Tuning a helical minibinder against a restriction enzyme domain

The target is the Type I restriction enzyme R protein N-terminal domain-containing protein from the unclassified Parcubacteria group, possibly just one domain of it: MSPAIHTDDTNKDLIETEIGLVPKTWENRELFVKILLDFLNKEKFLLENNLNERTITHKLAELLDIEFSKLEYDVDCEYNRMENRNMSYEESAKRLNLLDEVSTEEDELGQGITVFPDIIIHKRKDNSKNLLVIEVKKTEYANKTRGQLEETYRDFDKRKLCAYTKELKYVYGVYLEFNKKELCADKTLFFSKGEQVK

The starting design is a 78-residue minibinder: QRSYPNLLAFSDLQLLLILIILLKALADGGRPPPPSDHPNVRAARQLYAENPDLIGSEDAAERLRSIIDEIMRARRRR

Folding the sequences together gives this model.
């Protein structure tokens, strides 16, 4: 099924691409899709060998940085947070109104769920240039309990992306889900102005 | 199973965090969540203690999700 043959009239603000439904009028759409496809092709072997979520996030951020730095953006990801960060967990949590609901000092077991997104594309020291927030999820099927847990994380990630695009005015938020082999294009979701793009 | 009026004071985000804590406890062999002063952890531990028949069942995860979803729906009706 080719995207050029199929249209979905219920998705007036979206266009179908190889990575899923993407905002139709986003000026960086074609660049972002190209980067994702390059990532999937380049890292095919690593994805098939069940890379963990942090590694997927790191390698995707590297490719994003190569291209978006040419557009004078900075690409930061969660693991860089610990070294020399552009925003603290507490500062992000305050701006997202999540601090009272999420403990940023918990380490494990759901209490340590961070409000910081996996990848951001922005301009350091310039809050008017918040372009894109990305949440990366790697799913691993095991049983019904794991399925319910992953569904719940997805609900949480949606709320984070809504908050980032509303409170911190990121132009778009995107949710990307990978399984053991590939990006799950049917699970790609975009967010803008505090709502899911439809 | 039944109404959980003390959980109606929690936001939808807090209720999702409580569900995550409980689902992780189920995945970790069904042991209760570790003690904590955090309100979400205390609520999760209370819900765990109040549902002993559920915790050992094969559909525990689905039933816990249903309880949380019903609480969220009850909050919206107010």
């Amino acid at each position: 099924m080719s995207p050029a043959i199929h249209t979905d009239d219920t998705n007036k603000d979206l266009i179908e691409t190889e990575i899923g439904l993407v905002p139709k009028t986003w000026e960086n759409r074609e660049l972002f899709v190209k980067i994702l496809l390059d990532f999937l092709n380049k890292e095919k072997f690593l994805l098939e060998n069940n890379l963990n979520e942090r590694t997927i996030t790191h390698k995707l951020a590297e490719l994003l940085d190569i291209e978006f730095s040419k557009l004078e953006y900075d690409v930061d990801c969660e693991y860089n947070r610990m070294e020399n960060r552009n925003m603290s967990y507490e500062e992000s949590a305050k701006r997202l109104n999540l601090l009272d609901e999420v403990s940023t000092e918990e380490d494990e077991l759901g209490q340590g769920i961070t409000v910081f997104p996996d990848i951001i594309i922005h301009k350091r020291k310039d809050n008017s240039k918040n372009l894109l927030v990305i949440e990366v999820k790697k799913t691993e099927y095991a049983n019904k309990t794991r399925g319910q847990l992953e569904e719940t994380y997805r609900d949480f990630d949606k709320r984070k992306l809504c908050a980032y695009t509303k409170e911190l005015k990121y132009v778009y938020g995107v949710y990307l889900e990978f399984n053991k082999k590939e990006l799950c294009a049917d699970k790609t979701l975009f967010f803008s102005k505090g709502e899911q793009v439809k | 199973q039944r109404s959980y009026p003390n959980l109606l004071a929690f936001s939808d985000l807090q209720l999702l965090l409580i569900l995550i804590i409980l689902l992780k406890a189920l995945a970790d062999g069904g042991r209760p969540p570790p003690p904590s002063d955090h309100p979400n952890v205390r609520a999760a531990r209370q819900l765990y203690a109040e549902n002993p028949d559920l915790i050992g069942s094969e559909d525990a995860a689905e039933r816990l999700r249903s309880i949380i979803d019903e609480i969220m729906r009850a909050r919206r009706r107010r």

The site combines a helical stretch of the target, from K144 to A163, with loop residues between L98 and I113. The binder lays its second helix across both, presenting L13, L16, L17, L19, I20 and L23, while its fifth helix supplies R65, which forms a salt bridge with the target's D155. Throughout, residues numbered 98 or higher belong to the target, and lower numbers to the binder.

All structures and binding effects here are predictions, and none is an experimental result. Each round mutates the working design, the best so far, and is compared with it. Mutations carry forward only when the variant comes out ahead.

Round 1. With L16Y+H38L, predicted affinity falls. Tyrosine keeps L16's contact with the target's D155, reaches F156 and hydrogen-bonds to R159. In a binder loop, H38 only grazed the target's S103, and leucine only grazes V102. The interface looks richer, so the contacts do not explain the loss.

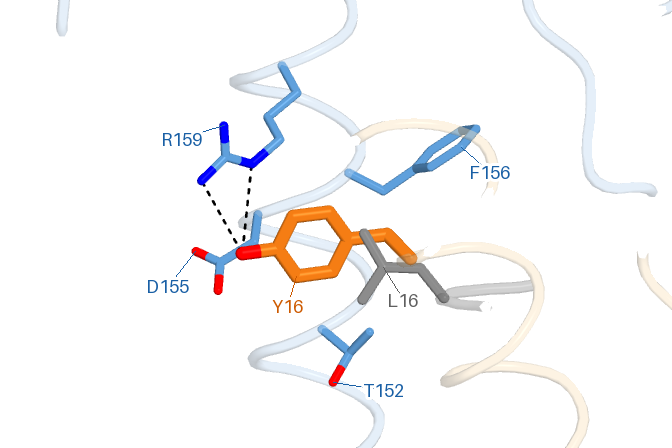
L16Y beside target residues T152, D155, F156 and R159, with the old side chain gray, the new one orange and the target's residues blue. Throughout, dashed lines are the polar contacts of just the one model drawn; the text counts only contacts that most of the models share.

Round 2. L19F+L23I sends computed binding sharply down. The model finds no reliable placement for the variant. L19 rested on the target's T152, and L23 on Q148 and L149. A bulky ring and a side chain that branches near the backbone may both fit poorly where two helices lie close.

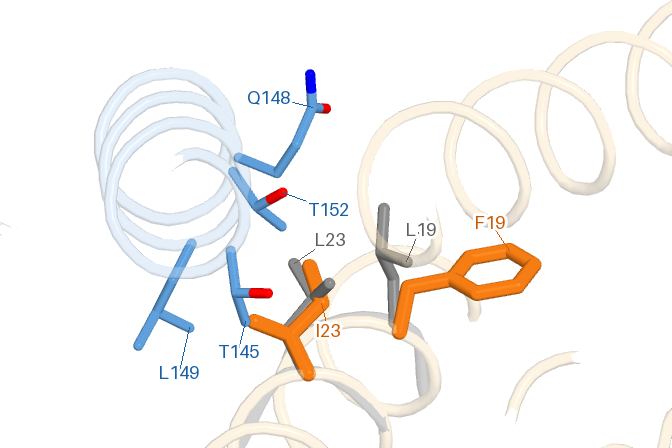
L23I and L19F near target T145, Q148, L149 and T152, with the variant laid onto the earlier design's pose.

Round 3. The L13A+K24P variant is far less likely to bind, by the model. Its docking is uncertain. Alanine removes most of a side chain that touched the target's L98, F156 and R159. Proline replaces a lysine lying against L149 and, lacking a backbone NH, probably disturbs the second helix.

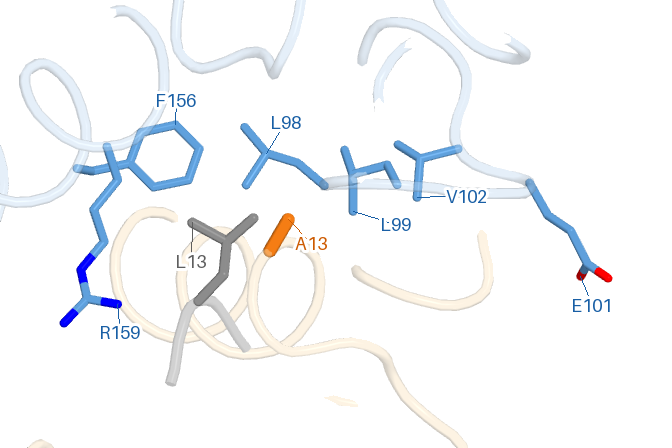
L13A with target residues L98, L99, E101, V102, F156 and R159.

Round 4. For L13I+I20L+L23A, predicted affinity drops steeply. No dependable complex emerges. I20 sat among the target's I113, L149, T152 and Y153, a largely hydrophobic patch. Swapping leucine and isoleucine at 13 and 20 preserves size but alters shape, while alanine at 23 gives up bulk beside L149. Hydrophobic character alone appears insufficient.

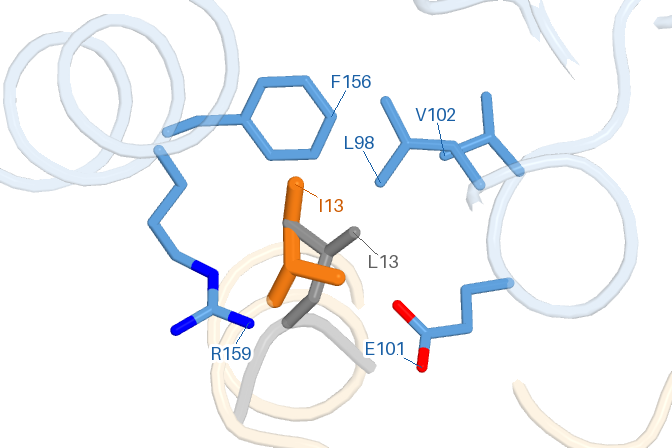
L13I near target L98, E101, V102, F156 and R159, with the variant superposed on the earlier pose.

Round 5. Computed binding goes far down with A27M+N40D+E62Q. The original residues only brushed the target, A27 at T145, N40 at E101, and E62 at K144 and Q148, yet the model can no longer place the binder with confidence. Charge could matter: D40 would bring an acid near E101, and Q62 removes one near K144.

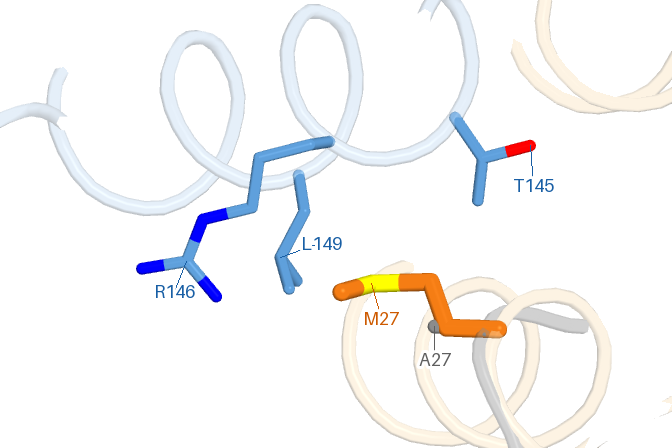
A27M near target T145, R146 and L149, with the variant overlaid on the earlier pose.

Round 6. L16S+L23N makes binding much less likely, by the model. Two leucines that covered the target helix, at D155 and at Q148 and L149, become short and polar, and no trustworthy pose remains. Losing that nonpolar cover is a plausible cause.

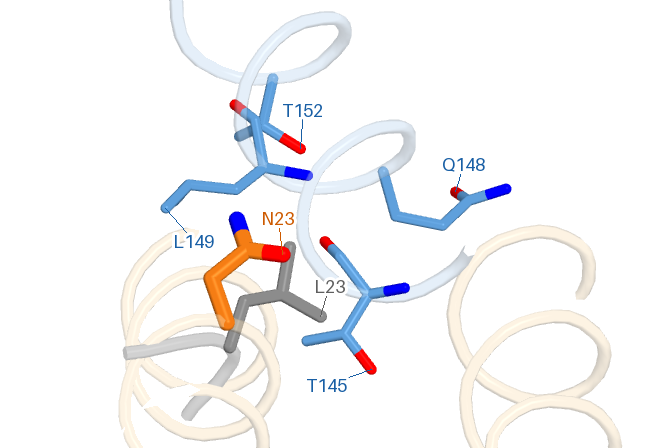
L23N near target T145, Q148, L149 and T152, with the variant set onto the earlier pose.

Round 7. After I20N+L26I, predicted affinity falls a long way. The binder's position becomes uncertain. L26 hardly reached the target's T145, so suspicion rests more on N20, which would put an amide against I113 and L149, side chains that cannot hydrogen-bond to it.

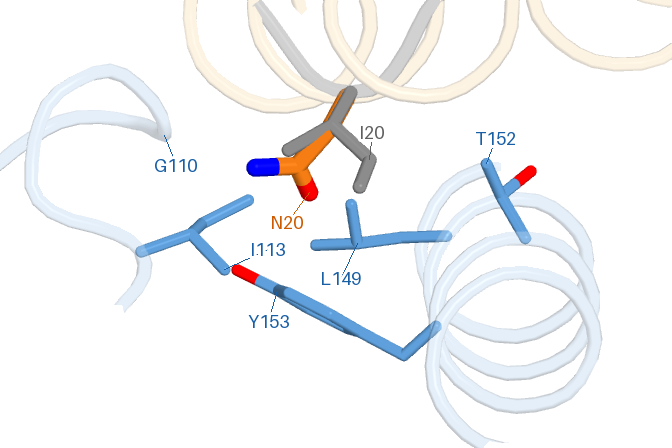
I20N near target G110, I113, L149, T152 and Y153, with the variant laid onto the earlier pose.

Round 8. L16Y+L17V+A61K brings a large fall in computed binding. There is no convincing docked arrangement. Valine shortens L17, which reached the target's V102, I113 and F156, and lysine may crowd the spot where A61 met T145 and Q148. Y16 still allowed a pose in round 1, which points toward the other mutations or the combination.

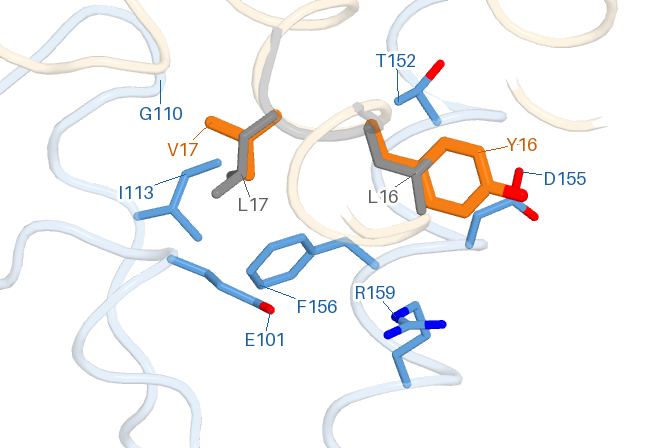
L16Y and L17V near target E101, I113, D155, F156 and R159, with the variant superposed on the earlier pose.

Round 9. With L26F+V41Y, the design is far less likely to bind, by the model. Its placement is unreliable, although L26 and V41 merely skimmed the target's T145 and Q111. Those contacts explain little; the two aromatic rings might instead upset the binder's own packing.

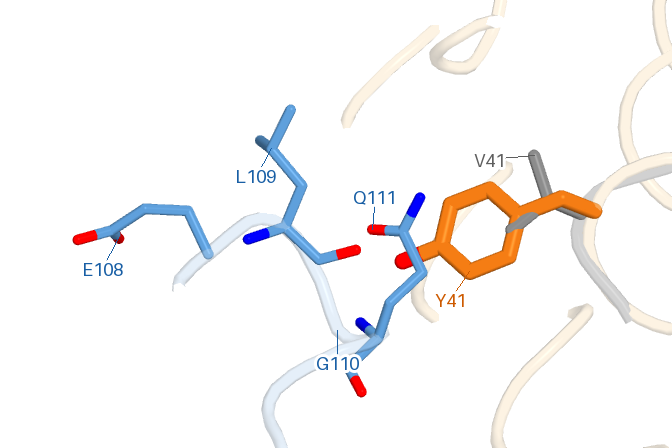
V41Y near target E108, L109, G110 and Q111, with the variant overlaid on the earlier pose.

Round 10. Predicted affinity falls heavily for Q14M+I20R. The model settles on no clear complex. Methionine takes away a polar group beside the target's E101, and arginine would push a long, charged side chain into the patch around I113 and L149, probably a costly place to bury it.

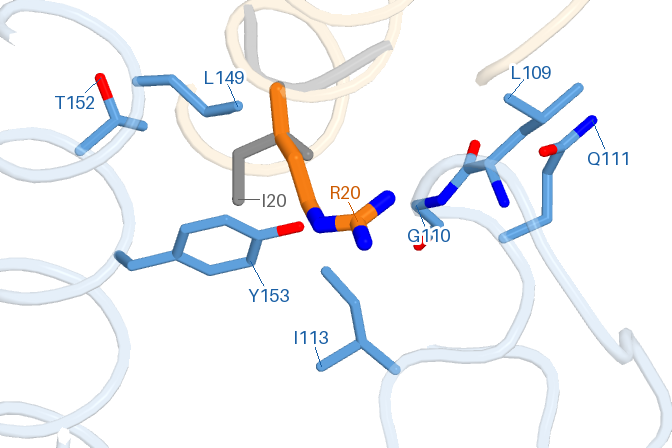
I20R near target Q111, I113, L149, T152 and Y153, with the variant set onto the earlier pose.

Round 11. With H38S+N40S+E62D, computed binding goes up. Three glancing contacts become hydrogen bonds. S38 and S40, at the start of the binder's third helix, both engage the target's E101, with S40 using its backbone as well as its side chain. D62 bonds to Q148. Nearby, L13 trades the target's L98 for K160, Q14 moves against L98, and L17 meets E101. Small hydroxyl donors plausibly suit E101's carboxylate, though the gain belongs to the trio, which enters the working design.

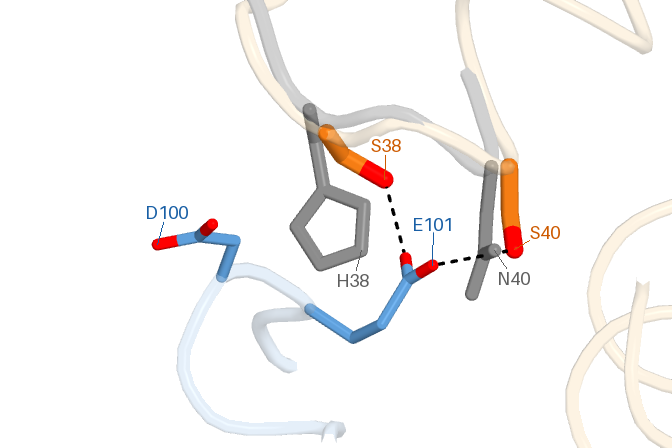
H38S and N40S beside target D100 and E101, with the old binder laid onto the new pose.

Round 12. L13N+L16Y lowers predicted affinity. N13 still touches the target's F156 and hydrogen-bonds to R159, but loses leucine's packing against R159 and K160. Y16 adds T152 to its neighbors. The binder shifts, picking up Q111 while Q14 and L17 let go of E101 and Q14 leaves L98. The new contacts apparently do not repay that looser hold on the loop.

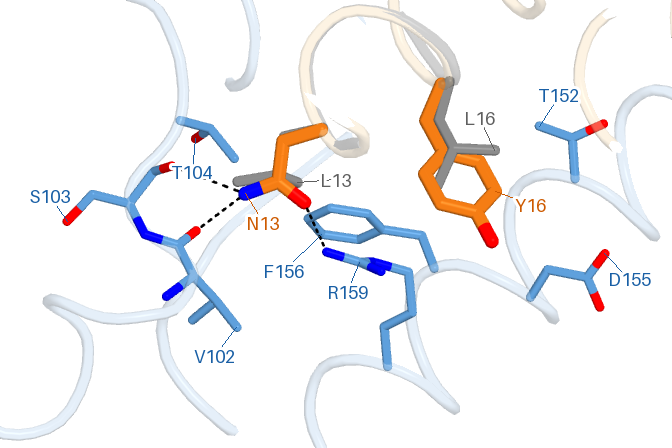
L13N and L16Y near target T152, D155, F156 and R159, with the old binder superposed on the new pose.

Round 13. K24R+A27L raises predicted affinity. Arginine keeps the lysine's contact with the target's L149 and its hydrogen bond to the E105 backbone, and adds a bond to T104, as its broader set of donors allows. Where A27 scarcely reached T145, leucine lies against both T145 and R146, likely extending the helix's nonpolar face. Methionine here accompanied a loss in round 5, but with different partners, so length alone is no guide. Both mutations join the working design.

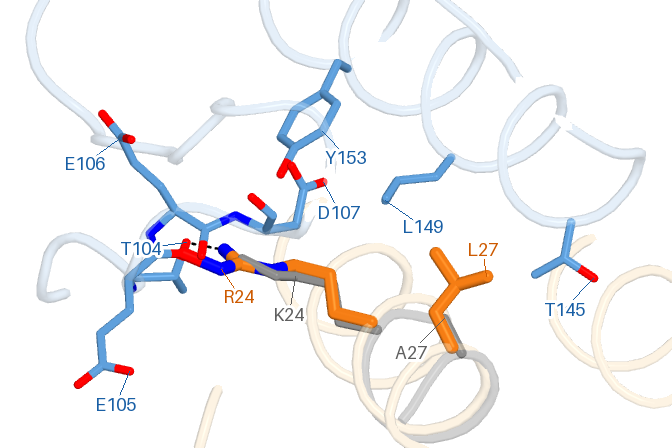
K24R and A27L with target residues T104, E105, T145, L149 and Y153.

Round 14. Computed binding drops a long way with L23E+D37H. The model cannot dock the variant reliably. D37, in a binder loop, had no consistent target contact, so the likelier culprit is glutamate, which puts a charge where L23 covered the target's Q148 and L149.

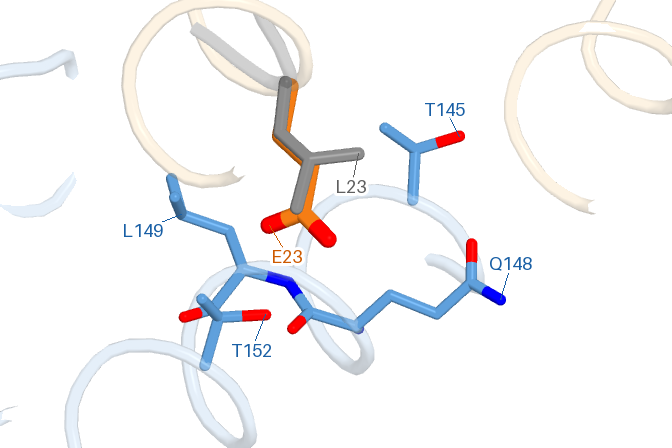
L23E near target T145, Q148, L149 and T152, with the variant overlaid on the earlier pose.

Round 15. L16P+L17F+L23M leaves the design much less likely to bind, by the model. No credible pose survives. Proline probably distorts the helix where L16 met the target's D155, F156 and R159. Phenylalanine needs more room than L17 did by E101 and I113, and methionine reshapes the contact with L149.

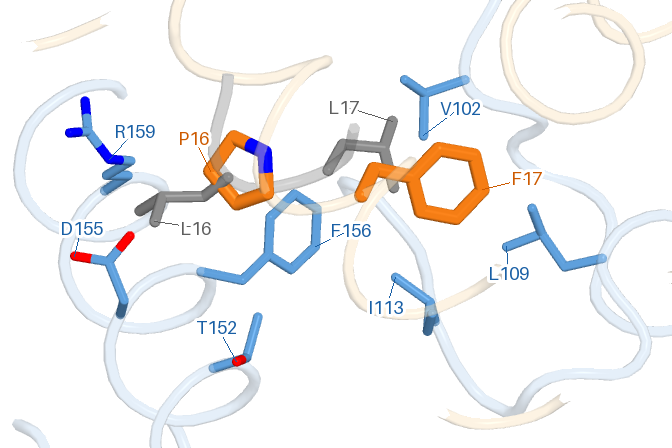
L17F and L16P with target residues V102, L109, I113, D155, F156 and R159.

Round 16. For Q14N+L16T+P39L, predicted affinity falls sharply. The binder docks in a shifted position. N14 leaves the target's L98 and E101 for V102 and E106. T16 keeps F156 and hydrogen-bonds to R159 but loses D155, and L39 touches V102 where proline touched D100. S38's bond and S40's backbone bond to E101 disappear, suggesting that the new contacts poorly replace that anchor.

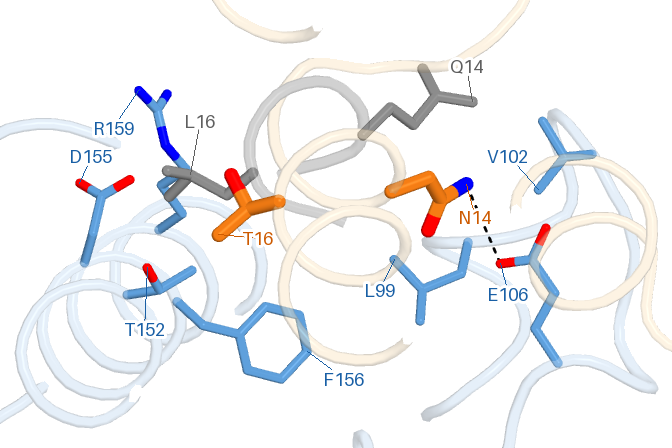
L16T and Q14N with target residues V102, E106, D155, F156 and R159.

Round 17. S38Y+P39Y takes computed binding down. Y38 lies against the target's S103 and E105 instead of bonding to E101, and Y39 finds no lasting partner in place of D100. Q14 also loses its bond to E101, and L13 and L16 slip from K160 and R159, respectively. Tyrosine has a hydroxyl, as serine does, but probably holds it too far out.

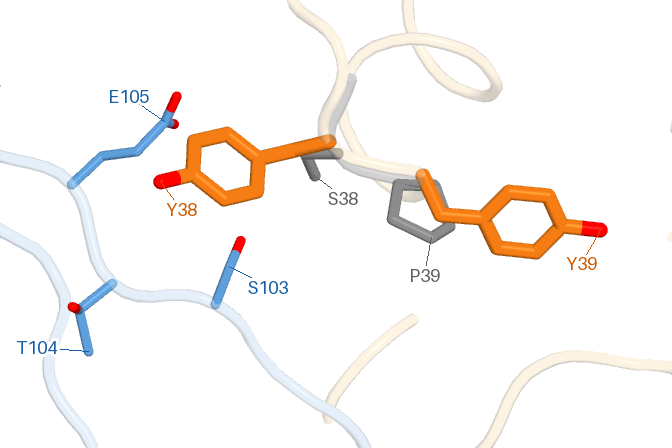
S38Y and P39Y near target S103, T104 and E105, with the old binder laid onto the new pose.

Round 18. The D12Q+R24S variant is less likely to bind, by the model. Q12 packs against and hydrogen-bonds to the target's R159, which D12 only grazed. Serine, however, loses arginine's bonds to T104 and E105 and hardly reaches L149. The binder shifts, and Q14 and L17 release E101. Position 24 seems to need length to span the target's helix and loop.

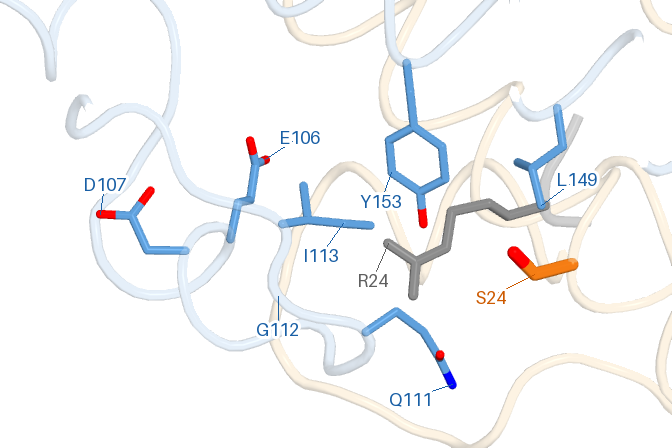
R24S with target residues E106, D107, Q111, I113, L149 and Y153.

The best design overall is the one from round 13, carrying K24R+A27L+H38S+N40S+E62D, with a confidently modelled interface and predicted affinity far above the start: QRSYPNLLAFSDLQLLLILIILLRALLDGGRPPPPSDSPSVRAARQLYAENPDLIGSEDAADRLRSIIDEIMRARRRR

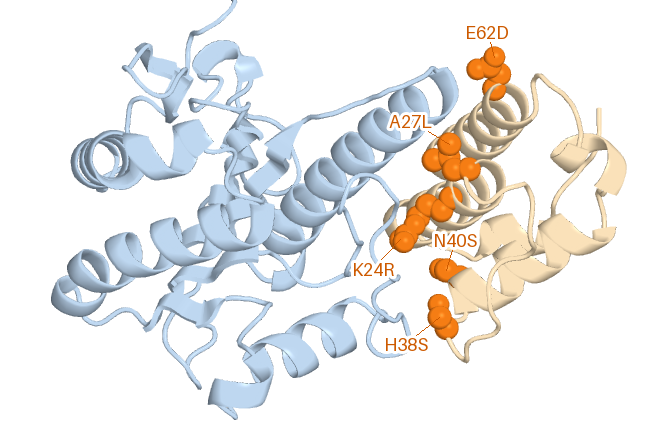
The whole final complex, with the target pale blue, the binder pale orange and side chains that differ from the start as orange spheres.

What the predictions favor is a nonpolar helical face with polar anchors around it. The face consists of leucines at 13, 16, 17, 19, 23 and 27, which together run along the target helix from T145 to K160 and reach its loop, and isoleucine at 20 among I113, L149, T152, Y153 and F156. Every variant that replaced one of the original residues of this face fared worse, even with similar side chains. Mutations always came in groups, though, so individual preferences remain inferences.

At the target's loop, the predictions favor hydrogen-bond donors of suitable reach: glutamine at 14 and serines at 38 and 40 for E101, and arginine at 24 for T104 and the E105 backbone. P39 rests on D100 between the serines. On the target helix, they favor complementary charges, with the binder's D62 pairing with K144 and bonding to Q148, and its R65 pairing with D155 and bonding to T152. The binder's R76 lies near the like-charged R159, a possible liability that remains untested.

The predictions argue against prolines in the second helix, polar or charged residues at 20 and 23, aromatic rings at 16, 38 and 39, and mutations that gain a local contact while loosening the hold on the target's E101.